The target was ADP-ribose pyrophosphatase YjhB, a NUDIX-family protein from Nonomuraea. A nanobody was modelled against a site formed by several strands, a late helix and the C-terminal tail that follows it. All structures and outcomes here were computed, so each verdict reflects a predicted interface and not a measured affinity.

Target sequence: MRRRSERLLYAANGVDLRVADVELTGGERVERPFIRTPRAAGAVVFHGGRVLLLWRHRPITGTWGWEIPLGEIGPEEEPEQAAARHVEEQTGLRPGPLLPLMRIRPAGDVADCEHIVFAAHQPEPAPAPVTAPEARDDASQDDGDEGRERAEWVPMLRVQALIEEQAITSATTSAALLHFLADLLQARPAH

Starting nanobody: QVQLVESGGGMVQPGGSLRLSCAASGFDFDFSWMSWVRRAPGKGPEWVSTIKSGGGEAYYADSVKGRFTISRDNAKNTLYLQMNSLKPEDTALYYCARLSHLSEGRPLFLHWGQGTQVTVSS

Residues were numbered sequentially along each chain, not by an antibody scheme. In the starting model, CDR1 lay on the target strands around P100 and F118, while CDR3 reached the helix around D183 and the tail from A187 onward. Each design was made from, and compared with, the best one so far, called the reference.

## Design 1: R106L

Binder R106, in CDR3, rested against target P189. Its replacement with leucine was predicted to be neutral, and the starting nanobody remained the reference. Leucine touched the same proline, suggesting that this contact did not need a positive charge.

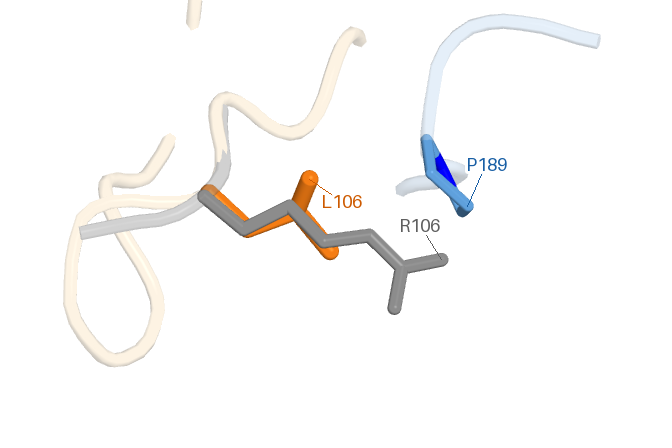
R106L beside target P189, with the old side chain gray, the new one orange and target residues blue. Dashes in these pictures mark polar contacts in a single prediction; the text goes by what most predictions agree on, which may be fewer bonds.

## Design 2: S103L

Binder S103, also in CDR3, had no consistent contact with the target. Leucine gave a predicted gain, and this design became the reference. The new side chain reached target F46 and L184, probably covering a hydrophobic patch for which serine was too short and polar.

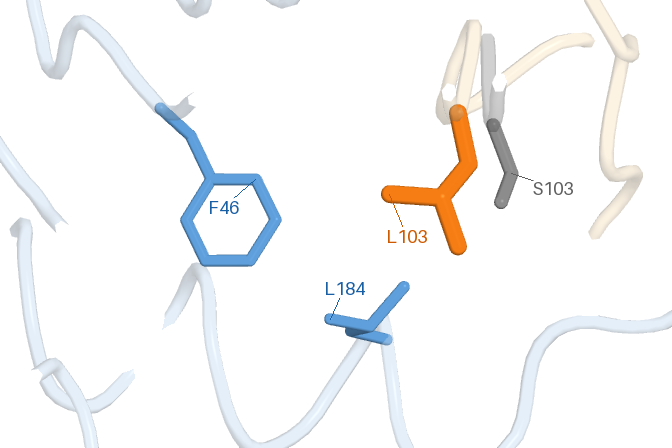
S103L with target F46 and L184.

## Design 3: F109Q

Binder F109 in CDR3 formed a main-chain hydrogen bond with target R188 and lay against A190. With glutamine there, predicted binding was much weaker. Both contacts survived, although binder K52 lost its salt bridge to target E80, and binder W112 shifted from target A190 to R188. The local contacts did not explain the loss, but a flexible polar side chain may have supported the loop less well than the ring.

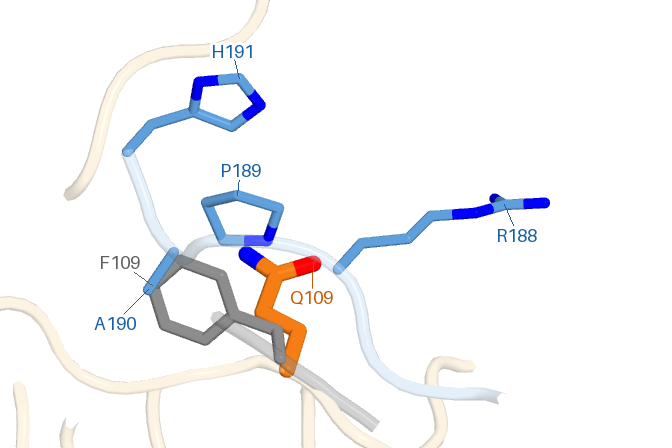
F109Q with target R188, P189, A190 and H191.

## Design 4: L110A

Binder L110, late in CDR3, touched target D183, Q186 and A187 at the end of the helix. Shortening it to alanine was favored by the calculation and was carried forward. Alanine touched only D183, but new main-chain hydrogen bonds joined binder P45 to target H191 and binder P107 to target A190. The smaller residue may have let the tail settle against the nanobody. The K52 salt bridge and W112 contact changed as in design 3, so those changes alone were unlikely to explain that earlier loss.

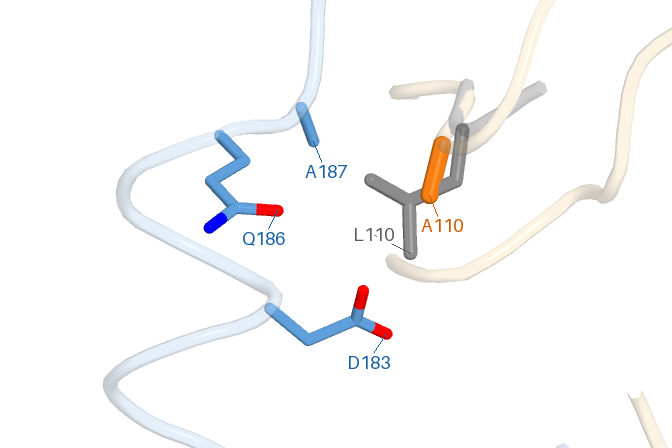
L110A with target D183, Q186 and A187.

## Design 5: S100I

Binder S100 in CDR3 sat against target D183. Isoleucine was predicted to be deleterious and was not kept. It added contact with target A187, while binder L108 lost contact with target R188. A branched hydrophobic group may have fitted poorly beside the aspartate and disturbed the neighboring loop.

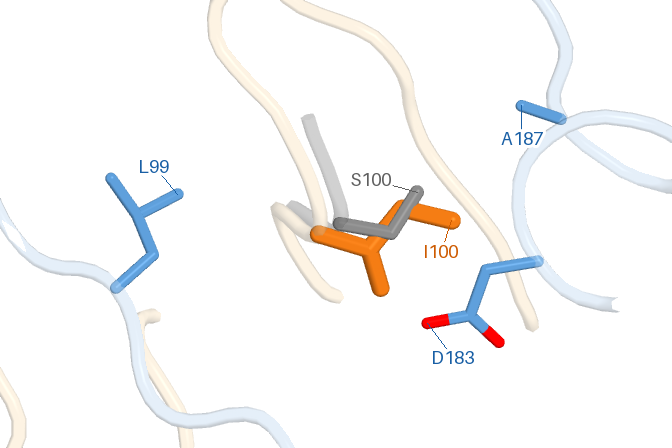
S100I with target L99, D183 and A187.

## Design 6: L103F

In the reference, binder L103 contacted target F46, H121 and L184. Exchanging it for phenylalanine left predicted binding about the same, so leucine stayed. The ring met the same residues, consistent with a patch that accepted either aliphatic or aromatic bulk.

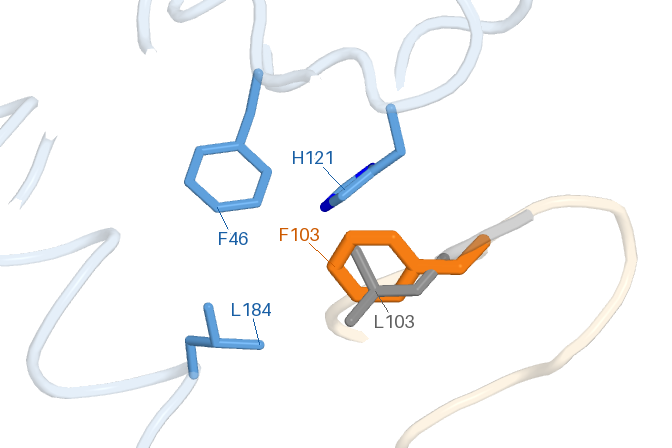
L103F with target F46, H121 and L184.

## Design 7: D30E, L103F, R106L and L108F

Binder D30 in CDR1 only grazed target R103. In CDR3, L103 lay on target F46, H121 and L184, R106 on target P189, and L108 along target A187, R188 and P189. Together, the four substitutions were predicted to be beneficial, and all entered the reference.

E30, F103 and F108 kept their predecessors' partners. L106 additionally reached target H191, and binder framework residue V37 met target A190. Closer hydrophobic packing around the tail was a plausible cause. L103F and R106L had each been neutral alone, but the gain could not be assigned to any one substitution.

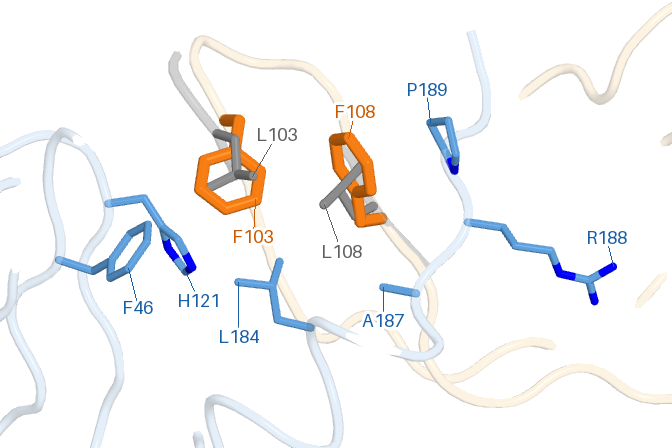
L108F and L103F with target F46, H121, L184, A187, R188 and P189.

## Design 8: F31V, H101E, L102S and P107I

Binder F31 in CDR1 nestled among target P100, M102, R103, I116 and F118. In CDR3, H101 contacted target H121, F180, D183 and L184, L102 touched target L99, and P107 shared a main-chain hydrogen bond with target A190. The variant was far less likely to bind, by the model, and was discarded.

No reliable arrangement of the complex emerged, so new contacts could not be read. Possible causes included the loss of hydrophobic bulk, a negative charge near target D183 and the removal of a loop-stiffening proline.

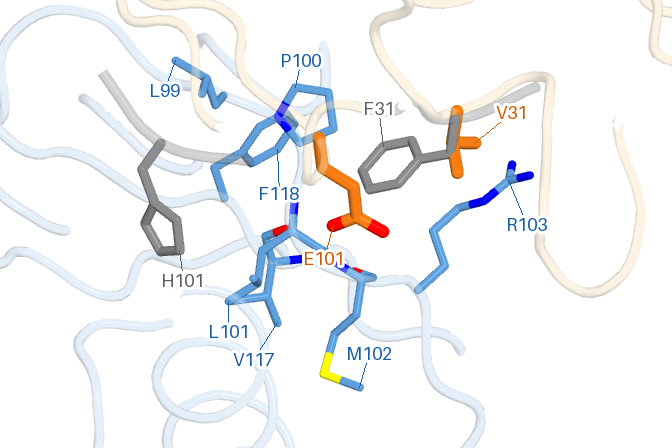
H101E and F31V laid onto the reference pose, with target L99, P100, L101, M102, R103, V117 and F118.

## Design 9: F31Y

This substitution added a hydroxyl to binder F31, whose ring occupied the largely hydrophobic strand surface around target M102, I116 and F118. A large predicted loss followed. Tyrosine retained target P100 and R103 but no longer touched the other three residues. The hydroxyl probably lacked room or a hydrogen-bonding partner there, displacing the ring.

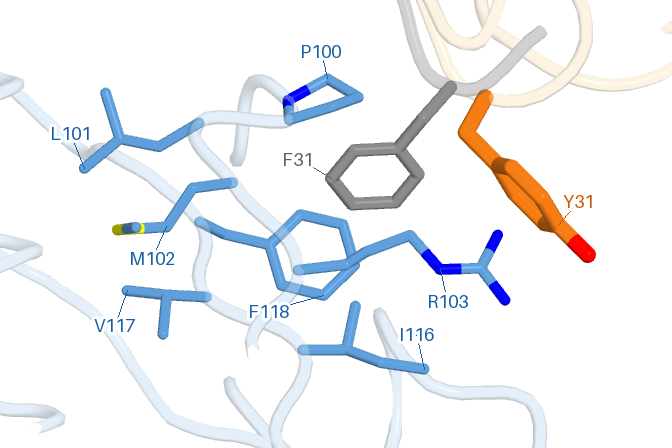
F31Y with target P100, L101, M102, R103, I116, V117 and F118.

## Design 10: L106W

Binder L106 lay against target P189 and H191. The calculation strongly disfavored tryptophan, which kept only the H191 contact. Binder P45 also lost its hydrogen bond to H191, and binder S100 and H101 lost their packing against target D183 and F180, respectively. Since arginine and leucine had both been tolerated, the broad, rigid indole may have shifted the tail and CDR3 relative to each other.

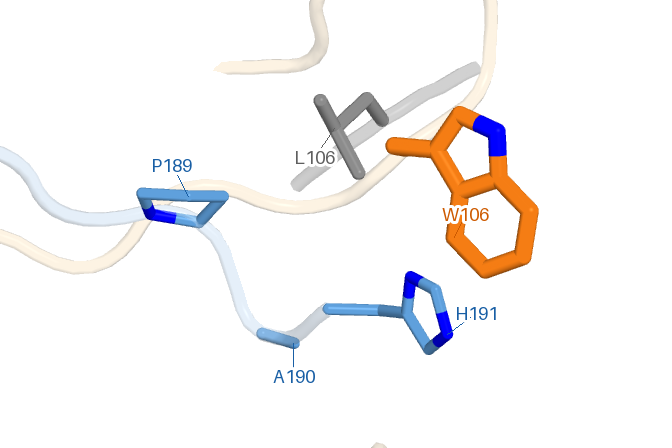
L106W with target P189, A190 and H191.

## Design 11: F31V

Binder F31, which spanned target P100, M102, R103, I116 and F118, was changed to valine on its own. Predicted binding was much weaker, and the nanobody could not be placed with confidence. Valine was presumably too short to fill the space left by the ring. This substitution was enough to cause a loss like that of design 8, although the others in that design were not thereby shown to be harmless.

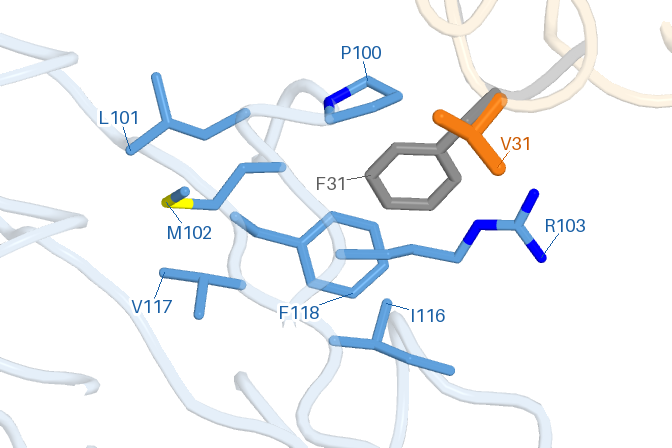
F31V with target P100, L101, M102, R103, I116, V117 and F118.

## Design 12: W33Y, L99P, L106E and A110G

Binder W33 in CDR1 covered target L99 and P100. In CDR3, binder L99 touched target L99, L106 met target P189 and H191, and A110 met target D183. The combination produced a large predicted loss.

Y33 kept both partners and added a hydrogen bond to target E80, but P99, E106 and G110 made only marginal contact. Binder V37 and P45 lost a contact and a hydrogen bond with the tail, and binder R98 lost its salt bridge to target D183. Gains elsewhere, including the restored bridge from binder K52 to target E80, did not compensate. The pattern suggested a loosened CDR3, without isolating a cause.

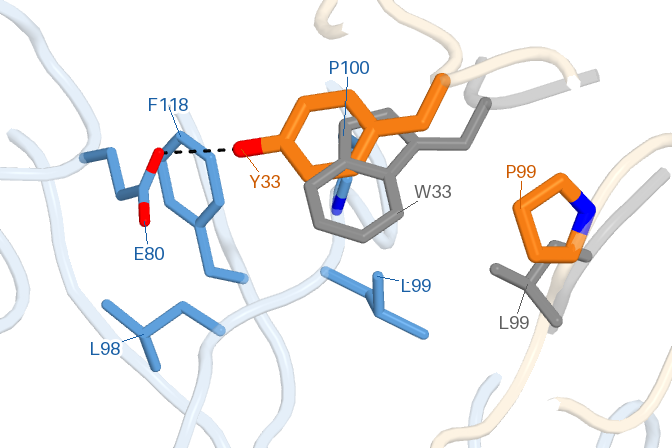
W33Y and L99P with target E80, L98, L99, P100 and F118.

## Design 13: W33L

Binder W33, lying over target L99 and P100, was replaced with leucine. The effect was predicted to be neutral, and the reference was unchanged. L33 touched only P100, and binder L102 also left target L99, while binder F31 gained target L101. The full indole therefore appeared dispensable.

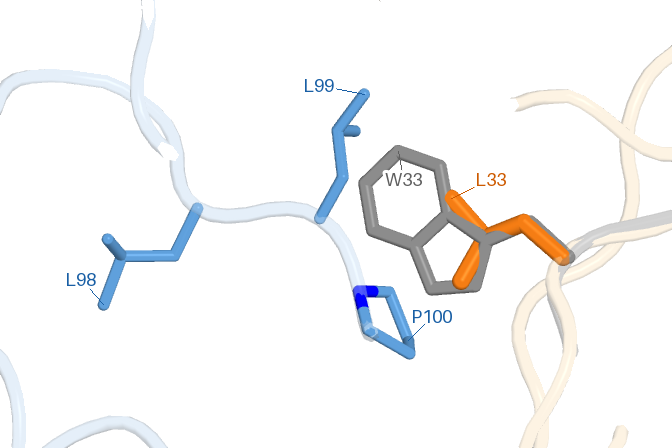
W33L with target L98, L99 and P100.

## Design 14: W33V

The same tryptophan over target L99 and P100 was shortened to valine. The calculation neither favored nor disfavored this design, and W33 was retained. Valine kept P100, and binder L102 again lost target L99, suggesting that these contacts with L99 contributed little.

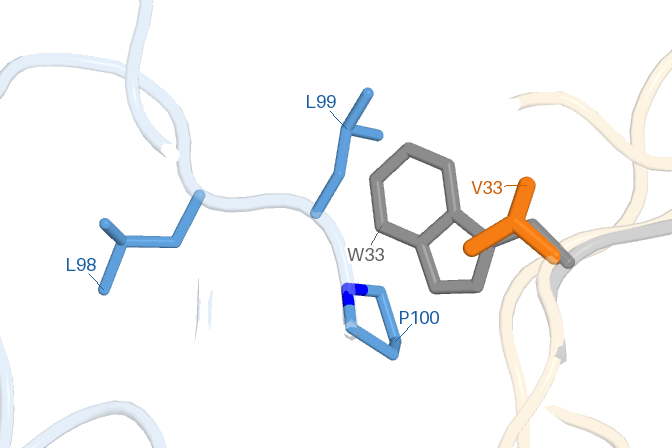
W33V with target L98, L99 and P100.

## Design 15: E104Y

Binder E104 in CDR3 made only glancing contact with target Q122. Tyrosine brought no clear predicted change and was not adopted. It lay against Q122 and hydrogen-bonded to target H47, while binder L102 lost target L99. At the interface edge, the new interactions may merely have replaced those with water.

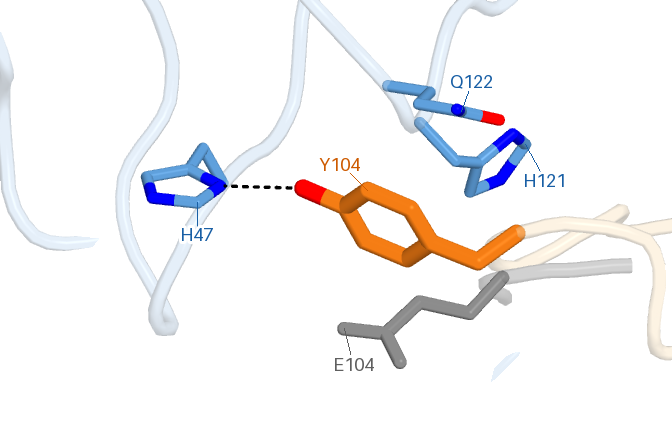
E104Y with target H47, H121 and Q122.

## Design 16: F109V

Binder F109, still paired with the backbone of target R188 and resting on A190, was changed to valine. The model rated this design less likely to bind. Valine preserved both contacts, but the surroundings rearranged. Binder P45 lost its hydrogen bond to target H191, binder W47 gained one to target A190, and binder H101 left target F180. Together with F109Q, this suggested that the large ring helped organize the interface beyond its direct contacts.

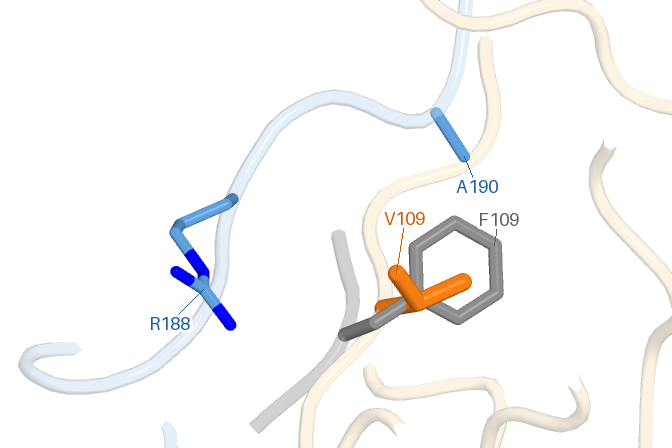
F109V with target R188 and A190.

## Final design and preferences of the site

Design 7 was the best overall, with much stronger predicted binding than the start and a confidently modelled interface. It carried D30E, S103F, R106L, L108F and L110A.

Final nanobody: QVQLVESGGGMVQPGGSLRLSCAASGFDFEFSWMSWVRRAPGKGPEWVSTIKSGGGEAYYADSVKGRFTISRDNAKNTLYLQMNSLKPEDTALYYCARLSHLFEGLPFFAHWGQGTQVTVSS

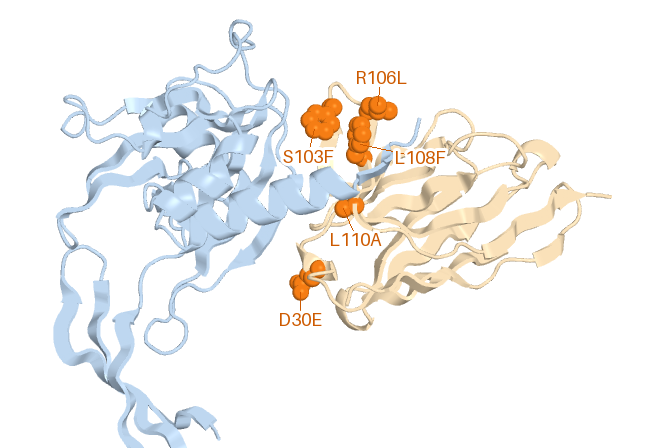
The final complex, with the target pale blue, the binder pale orange and side chains that differ from the start as orange spheres.

On the target strands, the predictions favored phenylalanine at binder position 31, against target M102, I116 and F118. Along the tail, they favored binder F109, accompanied by F108, L106 and main-chain hydrogen bonds from P45, P107 and F109. Binder position 103 benefited from leucine or phenylalanine against target F46 and L184. Beside target D183, small residues were preferred, with serine at binder position 100 and alanine at 110. Binder R98 and H101 also engaged the helix, but neither was tested alone.

Binder positions 33 and 104 tolerated the single substitutions tried, and added contacts did not by themselves bring a predicted gain. The calculations argued against shrinking or hydroxylating binder F31, replacing the ring at 109, placing tryptophan at 106, and crowding the helix from positions 100 or 110.